A minibinder against a Halorubrum universal stress protein

The surface this binder covers is one edge of a beta sheet, together with the helices on either side, in a nucleotide-binding universal stress protein of the UspA family from Halorubrum. The binder is a 92-residue minibinder. All structures and binding effects here are computed rather than measured, and may be mistaken.

Target sequence: MYDVLLLPVAPDGESTAAIPHARSLAERYDATVHVVCAVDTLERTEEGRRSGSFAERVEKRARKRVESVVEALEVSDIEVTGGIVHDGAVDAIENAIDATDADLVVLSTSAKTGLRRVLLGSVTERIVRISPVPVVTVPIEGRTVDDPDA

Starting binder: GKVKFSFIFNGTLRFIKRLIKRAGIRNIESGKENKDSITLIFREKNKKIKAEIEKKSVESIEFDKDSRIVEITMKNKIVIIDAKKETVEIIE

Modelled complex:
Amino acid sequence: MYDVLLLPVAPDGESTAAIPHARSLAERYDATVHVVCAVDTLERTEEGRRSGSFAERVEKRARKRVESVVEALEVSDIEVTGGIVHDGAVDAIENAIDATDADLVVLSTSAKTGLRRVLLGSVTERIVRISPVPVVTVPIEGRTVDDPDA
Amino acid sequence: GKVKFSFIFNGTLRFIKRLIKRAGIRNIESGKENKDSITLIFREKNKKIKAEIEKKSVESIEFDKDSRIVEITMKNKIVIIDAKKETVEIIE
Repeated sequence: MYDVLLLPVAPDGESTAAIPHARSLAERYDATVHVVCAVDTLERTEEGRRSGSFAERVEKRARKRVESVVEALEVSDIEVTGGIVHDGAVDAIENAIDATDADLVVLSTSAKTGLRRVLLGSVTERIVRISPVPVVTVPIEGRTVDDPDA
Repeated sequence: GKVKFSFIFNGTLRFIKRLIKRAGIRNIESGKENKDSITLIFREKNKKIKAEIEKKSVESIEFDKDSRIVEITMKNKIVIIDAKKETVEIIE
């Protein structure tokens, strides 16, 4: 059923809730997991001569985030690839789905009881609406506040 | 659309093969992956083109759906796979 799972993560994101779900699905279907981190490059391209320190810090944080998620997934015998896409989050995910021919997207989302809009972050809401493939949303239990890891 | 992946971790052959499939590249003959490298064999008219990809040297992989090009940039070479021309160019 599923051959390629896309696991988008934010560079300053806090959640690991989606990881065990992606791992379980990948193990059951013998699927590859592609971890994708979007990095907004607007400041870099607009100036033409970017600020090296800011851009380097954002990319360094994204690399650490991808490495952390890949490492968490590698405790299983599954094939994992991680990459950084320089684009806005929604565009990066949509382009990654197309490029990898992903069959499923697995996302973490904030879950606050009684707050309809907050239950789906703006990126998650957009992806659920536009995705050409199924989307699994995994609620983050009790983790809607700042995480030192974020 | 164009997408560039600037950090690739594990499973590089399977990832590259999917990009090749998405680009509509038809002249790939084989792909093999070992611990440190990937070997792709392409048929270009009457000969075989061998592209060696050292996993740790990969800096980026770019896919352009409109031009149907997959470009793999490494520390010491660039491999450009063009589906429209059915060519593989290795720049060292």

The binder's first strand and the loop after it run along the target's strand from Val80 to His86. The loop also faces the target helix bearing Arg63 to Glu74, while the binder's first helix reaches from the target's Asp3 across to Asp98, Ala99 and Thr100. Each round makes substitutions in the binder's parent sequence, the best design so far.

In round one, the binder bearing Phe7 to Thr and Phe15 to Asn is predicted to stick less well than the parent sequence. Phe7, in the loop, lies against the target's Arg63, Val66, Glu67 and Ile84, and Phe15, in the helix, against its His34, Thr81 and Thr100. The variant has no reliable pose. Small polar residues probably leave these patches uncovered, though neither substitution can be blamed alone.

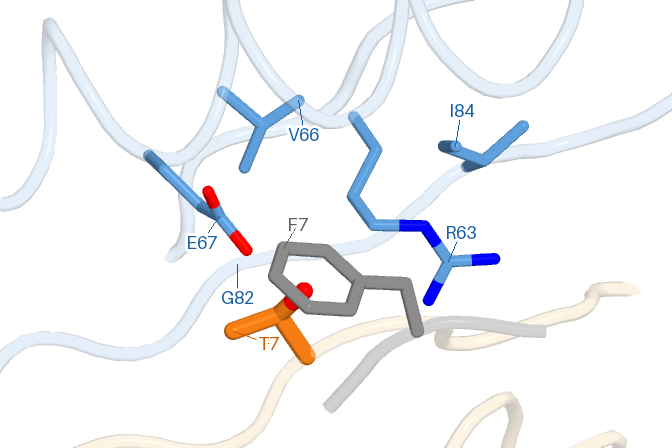
Phe7 to Thr, with the old side chain gray, the new one orange and the target's Arg63, Val66, Glu67 and Ile84 blue. Each close-up shows one of several predicted models, with close polar atoms joined by dashes; only those that persist from model to model count as bonds in the text.

Following Arg18 to Tyr and Leu19 to Ile in round two, the modelled complex is less stable. In the parent's helix, Arg18 forms a salt bridge with the target's Asp3 and Leu19 rests on its Ala99. The variant cannot be placed with confidence. Tyrosine lacks the charge, and beta-branched isoleucine suits a helix less well, so either could contribute.

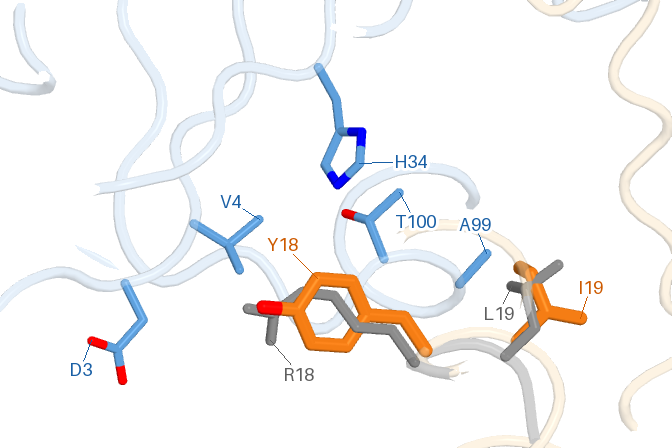
Arg18 to Tyr and Leu19 to Ile beside the target's Asp3, Val4 and Ala99.

With Ile8 to Val in round three, the parent sequence is expected to be roughly matched as a binder. Both loop side chains only graze the target's Gly82. The binder's Phe15 loses touch with the target's Thr100, at little apparent cost, and the parent stays.

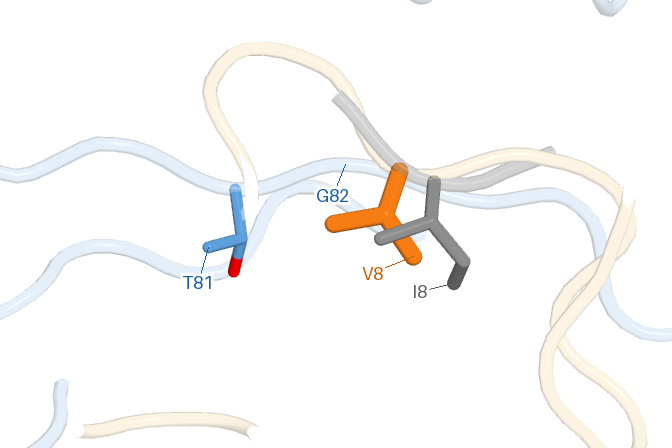
Ile8 to Val near the target's Thr81 and Gly82.

The binder bearing Lys65 to Arg, in round four, is predicted to hold about as well as the parent. Either residue in this loop forms a salt bridge with the target's Asp98, so the charge pairing survives. The binder's Phe7 and Phe9 lose contact with the target's Val66 and Val70, respectively, and the substitution is not kept.

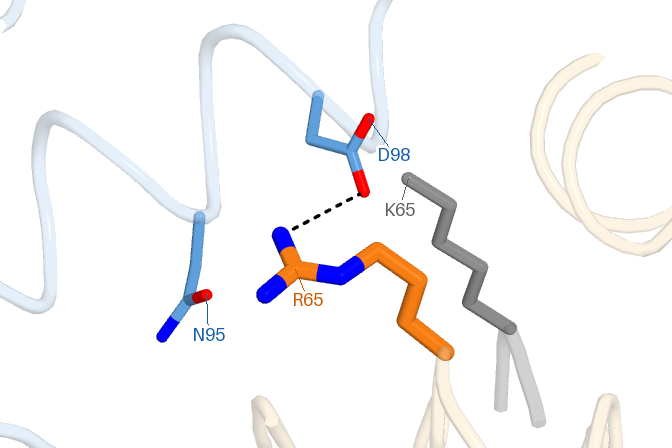
Lys65 to Arg beside the target's Asn95 and Asp98.

After Phe7 to Asn and Asn10 to Asp in round five, the computed complex is less stable, with no trustworthy pose. The ring over the target's Val66 and Ile84 is again removed. Asn10 hydrogen bonds to the target's Glu74, which would probably repel an aspartate, but the two effects cannot be separated.

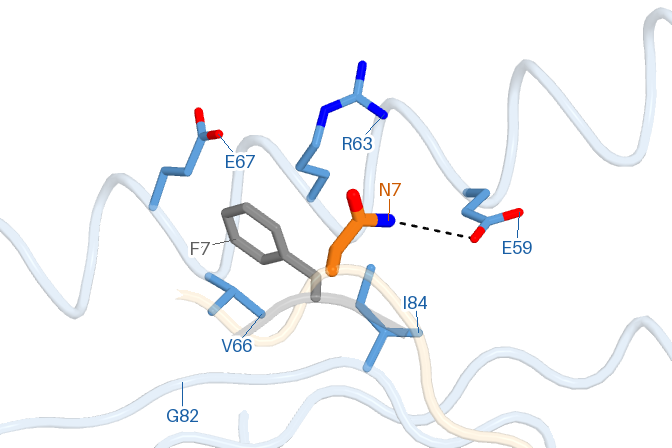
Phe7 to Asn among the target's Arg63, Val66, Glu67 and Ile84.

If Lys4 to Tyr goes ahead in round six, the parent is expected to remain the better binder. Lys4, in the first strand, only brushes the target's Ile84, Val85 and His86, yet the variant has no dependable pose. Such light contacts do not explain the loss.

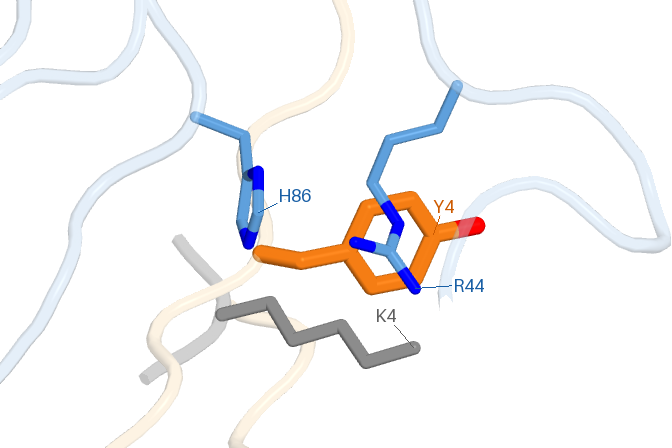
Lys4 to Tyr near the target's Arg44 and His86.

In round seven, the binder bearing Arg22 to Tyr is predicted to stick less well. From the helix, Arg22 makes a salt bridge with the target's Asp98, hydrogen bonds to its backbone and lies against Ala99 and Asp101. No convincing pose emerges for tyrosine, and a neutral ring seems a poor match for this acidic end of the target helix.

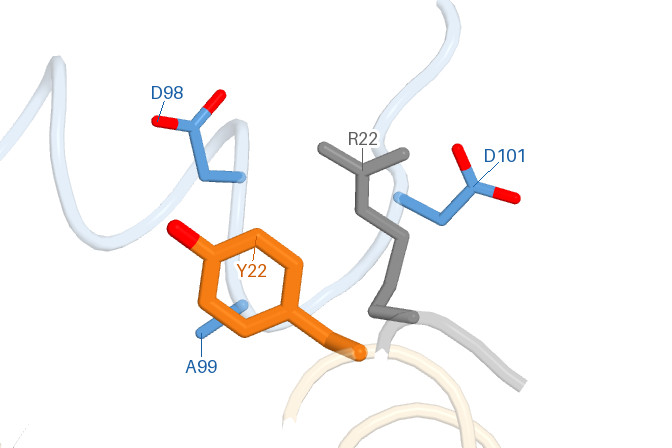
Arg22 to Tyr beside the target's Asp98, Ala99 and Asp101.

Following Phe9 to Lys in round eight, the modelled complex is far more stable. Like Phe9, Lys9 leans on the target's Val70 and makes a backbone hydrogen bond to Gly82, and it now packs against Gly82 too. The binder's Lys4 and Asn10 gain hydrogen bonds to the backbone of the target's His86 and Val80, respectively, while a few packing contacts lapse. A flexible side chain may let the strands sit closer, and its charge may suit the acidic helix nearby, although no salt bridge appears. This becomes the parent sequence.

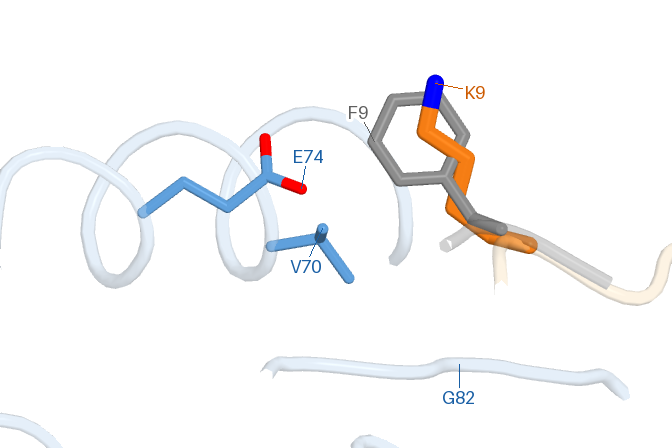
Phe9 to Lys beside the target's Val70, Glu74 and Gly82.

With Phe5 to Tyr and Gly11 to Lys in round nine, the parent is expected to be much the better binder. Phe5, in the strand, sits on the target's Val85 and Ala99, while Gly11, in the loop, hardly reaches Thr81. The variant has no reliable pose. A hydroxyl may be unwelcome on that nonpolar patch, but the lysine could also contribute.

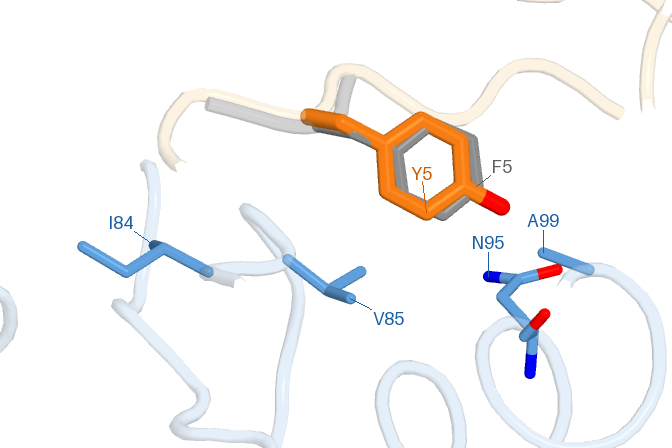
Phe5 to Tyr, laid onto the parent's pose, near the target's Val85, Asn95 and Ala99.

The binder bearing Ile8 to Val, in round ten, is predicted to hold far less well than the parent. Both residues still just skim the target's Gly82, and the only contact lost is between the binder's Asn10 and the target's Thr81. That hardly explains so large a drop, but a substitution that looks neutral in one background need not be so in another.

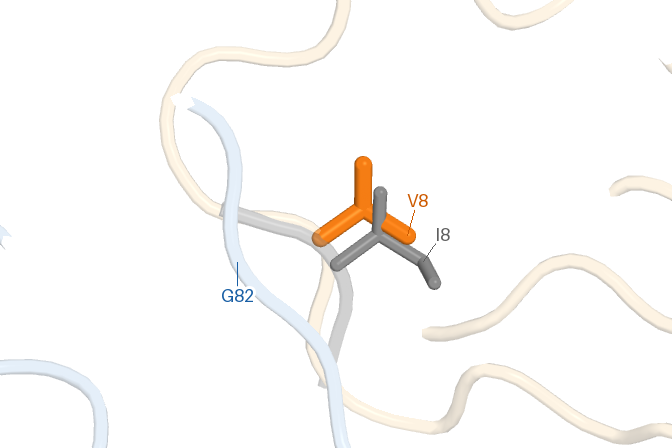
Ile8 to Val near the target's Gly82.

After Ser6 to Glu and Asn10 to Gly in round eleven, the computed complex is much less stable. Ser6, in the strand, hydrogen bonds to the target's Glu59 and His86. Glu6 keeps the His86 bond and gains a salt bridge with Arg63, but puts a like charge beside Glu59. Gly10 trades the bonds to the target's Glu74 and Val80 for a backbone bond to Thr81. The pose shifts and backbone pairing with the target's His86 and Gly82 is lost, possibly through that repulsion.

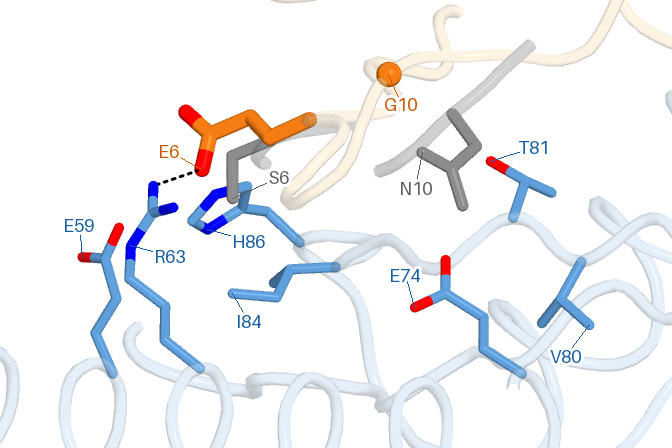
Ser6 to Glu and Asn10 to Gly with the target's Glu59, Arg63, Glu74 and Thr81.

If Phe5 to Leu and Ile8 to Thr go ahead in round twelve, the parent is expected to bind far better than the variant, which cannot be confidently placed. Leucine may cover the target's Val85 and Ala99 less fully than the ring does. Position 8 has little contact but is already sensitive in this parent, so the cause stays open.

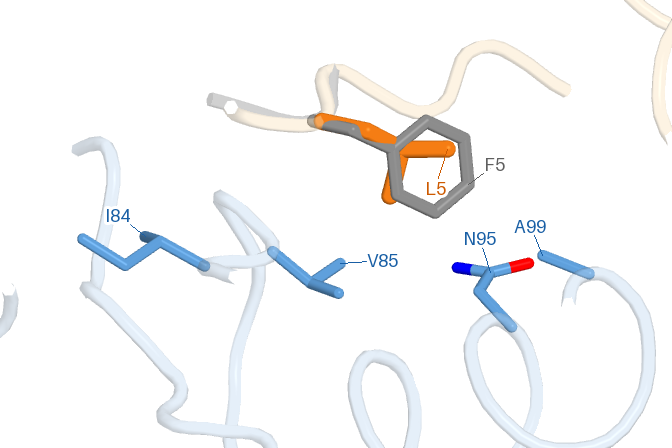
Phe5 to Leu, laid onto the parent's pose, near the target's Val85, Asn95 and Ala99.

In round thirteen, the binder bearing Ser6 to Ala and Phe15 to Leu is predicted to stick far less well. Ala6 keeps the backbone bond to the target's Ile84 but has no hydroxyl for Glu59 or His86. Phe15 rests on the target's Ala99 and Thr100 in this parent, whereas Leu15 scarcely reaches Thr100. Either loss could matter, and a salt bridge gained between the binder's Lys65 and the target's Asp98 does not compensate.

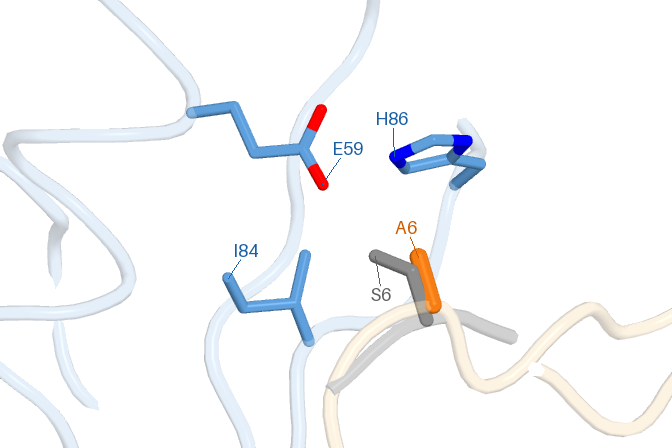
Ser6 to Ala beside the target's Glu59, Ile84 and His86.

Following Asn10 to Gly and Gly11 to Leu in round fourteen, the modelled complex is more stable. Gly10 again swaps the bonds to the target's Glu74 and Val80 for a backbone bond to Thr81, which Leu11 only grazes. The binder's Lys2, Val3 and Phe5 gain contacts with the target's Asn95, Val85 and His34, respectively, while Lys4 lets go of His86 and Ser6 of Glu59. The reshaped loop may reseat the strand, though neither substitution earns the credit alone. Both enter the parent sequence, and glycine's success here points toward Glu6 as the trouble in round eleven.

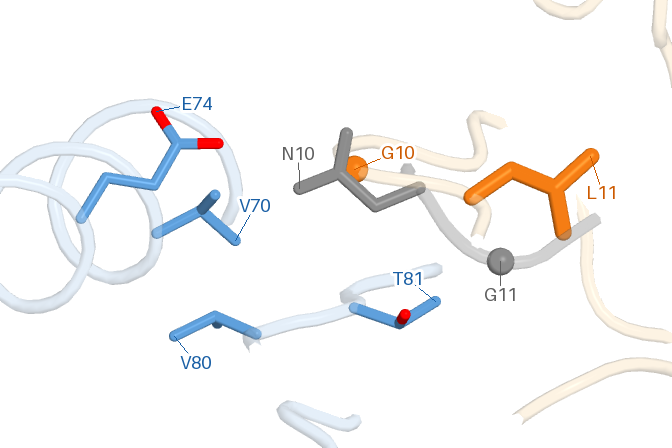
Asn10 to Gly and Gly11 to Leu near the target's Glu74, Val80 and Thr81.

With Arg18 to Tyr in round fifteen, the parent is expected to remain by far the better binder. Tyrosine keeps the packing on the target's Val4 but loses the salt bridge to Asp3. That charge pair is the likely cause, consistent with round two.

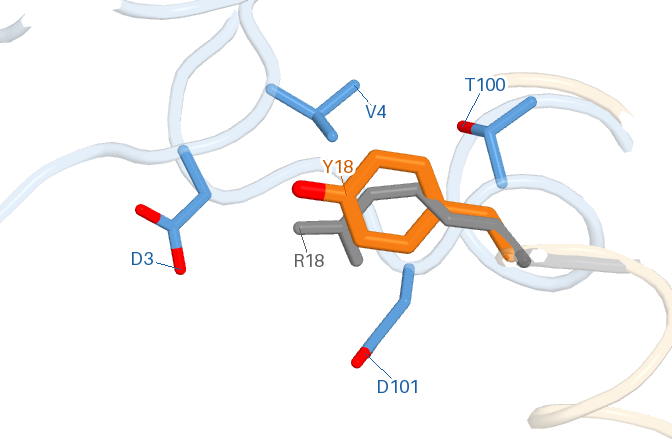
Arg18 to Tyr beside the target's Asp3 and Val4.

The best design overall carries Phe9 to Lys, Asn10 to Gly and Gly11 to Leu. Its interface is modelled with confidence, and it is predicted to bind far better than the starting binder.

Final binder: GKVKFSFIKGLTLRFIKRLIKRAGIRNIESGKENKDSITLIFREKNKKIKAEIEKKSVESIEFDKDSRIVEITMKNKIVIIDAKKETVEIIE

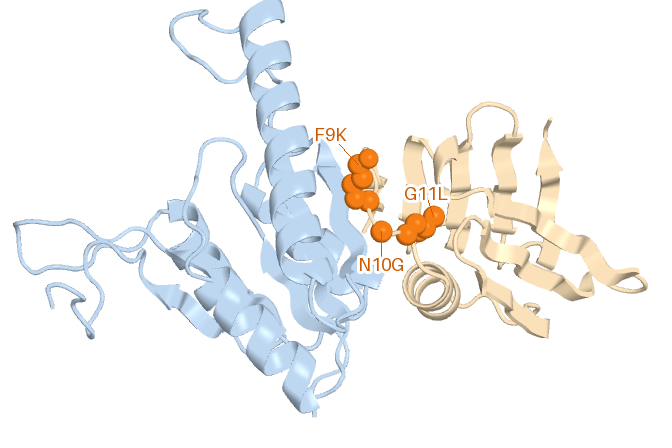
The final complex, with the target pale blue, the binder pale orange and the side chains that differ from the start as orange spheres.

The predictions favor a binder that follows the target's exposed strand, with backbone hydrogen bonds from binder positions 6, 9 and 10 to Ile84, Gly82 and Thr81. They favor a small hydroxyl at 6, lysine over phenylalanine at 9, and glycine with leucine at 10 and 11. Phenylalanines at 5, 7 and 15 cover the target's Val85 and Ala99, Val66 and Ile84, and His34 and Thr81, though each was only replaced alongside another substitution. Positive side chains belong at the acidic rim, with arginines at 14 and 18 facing the target's Asp3, and Arg22 and Lys65 facing its Asp98. The predictions argue against tyrosine at 4, 18 or 22, against shortening Ile8 once Lys9 is present and, more tentatively, against shrinking the aromatic residues or placing acids near the target's Glu59 and Glu74.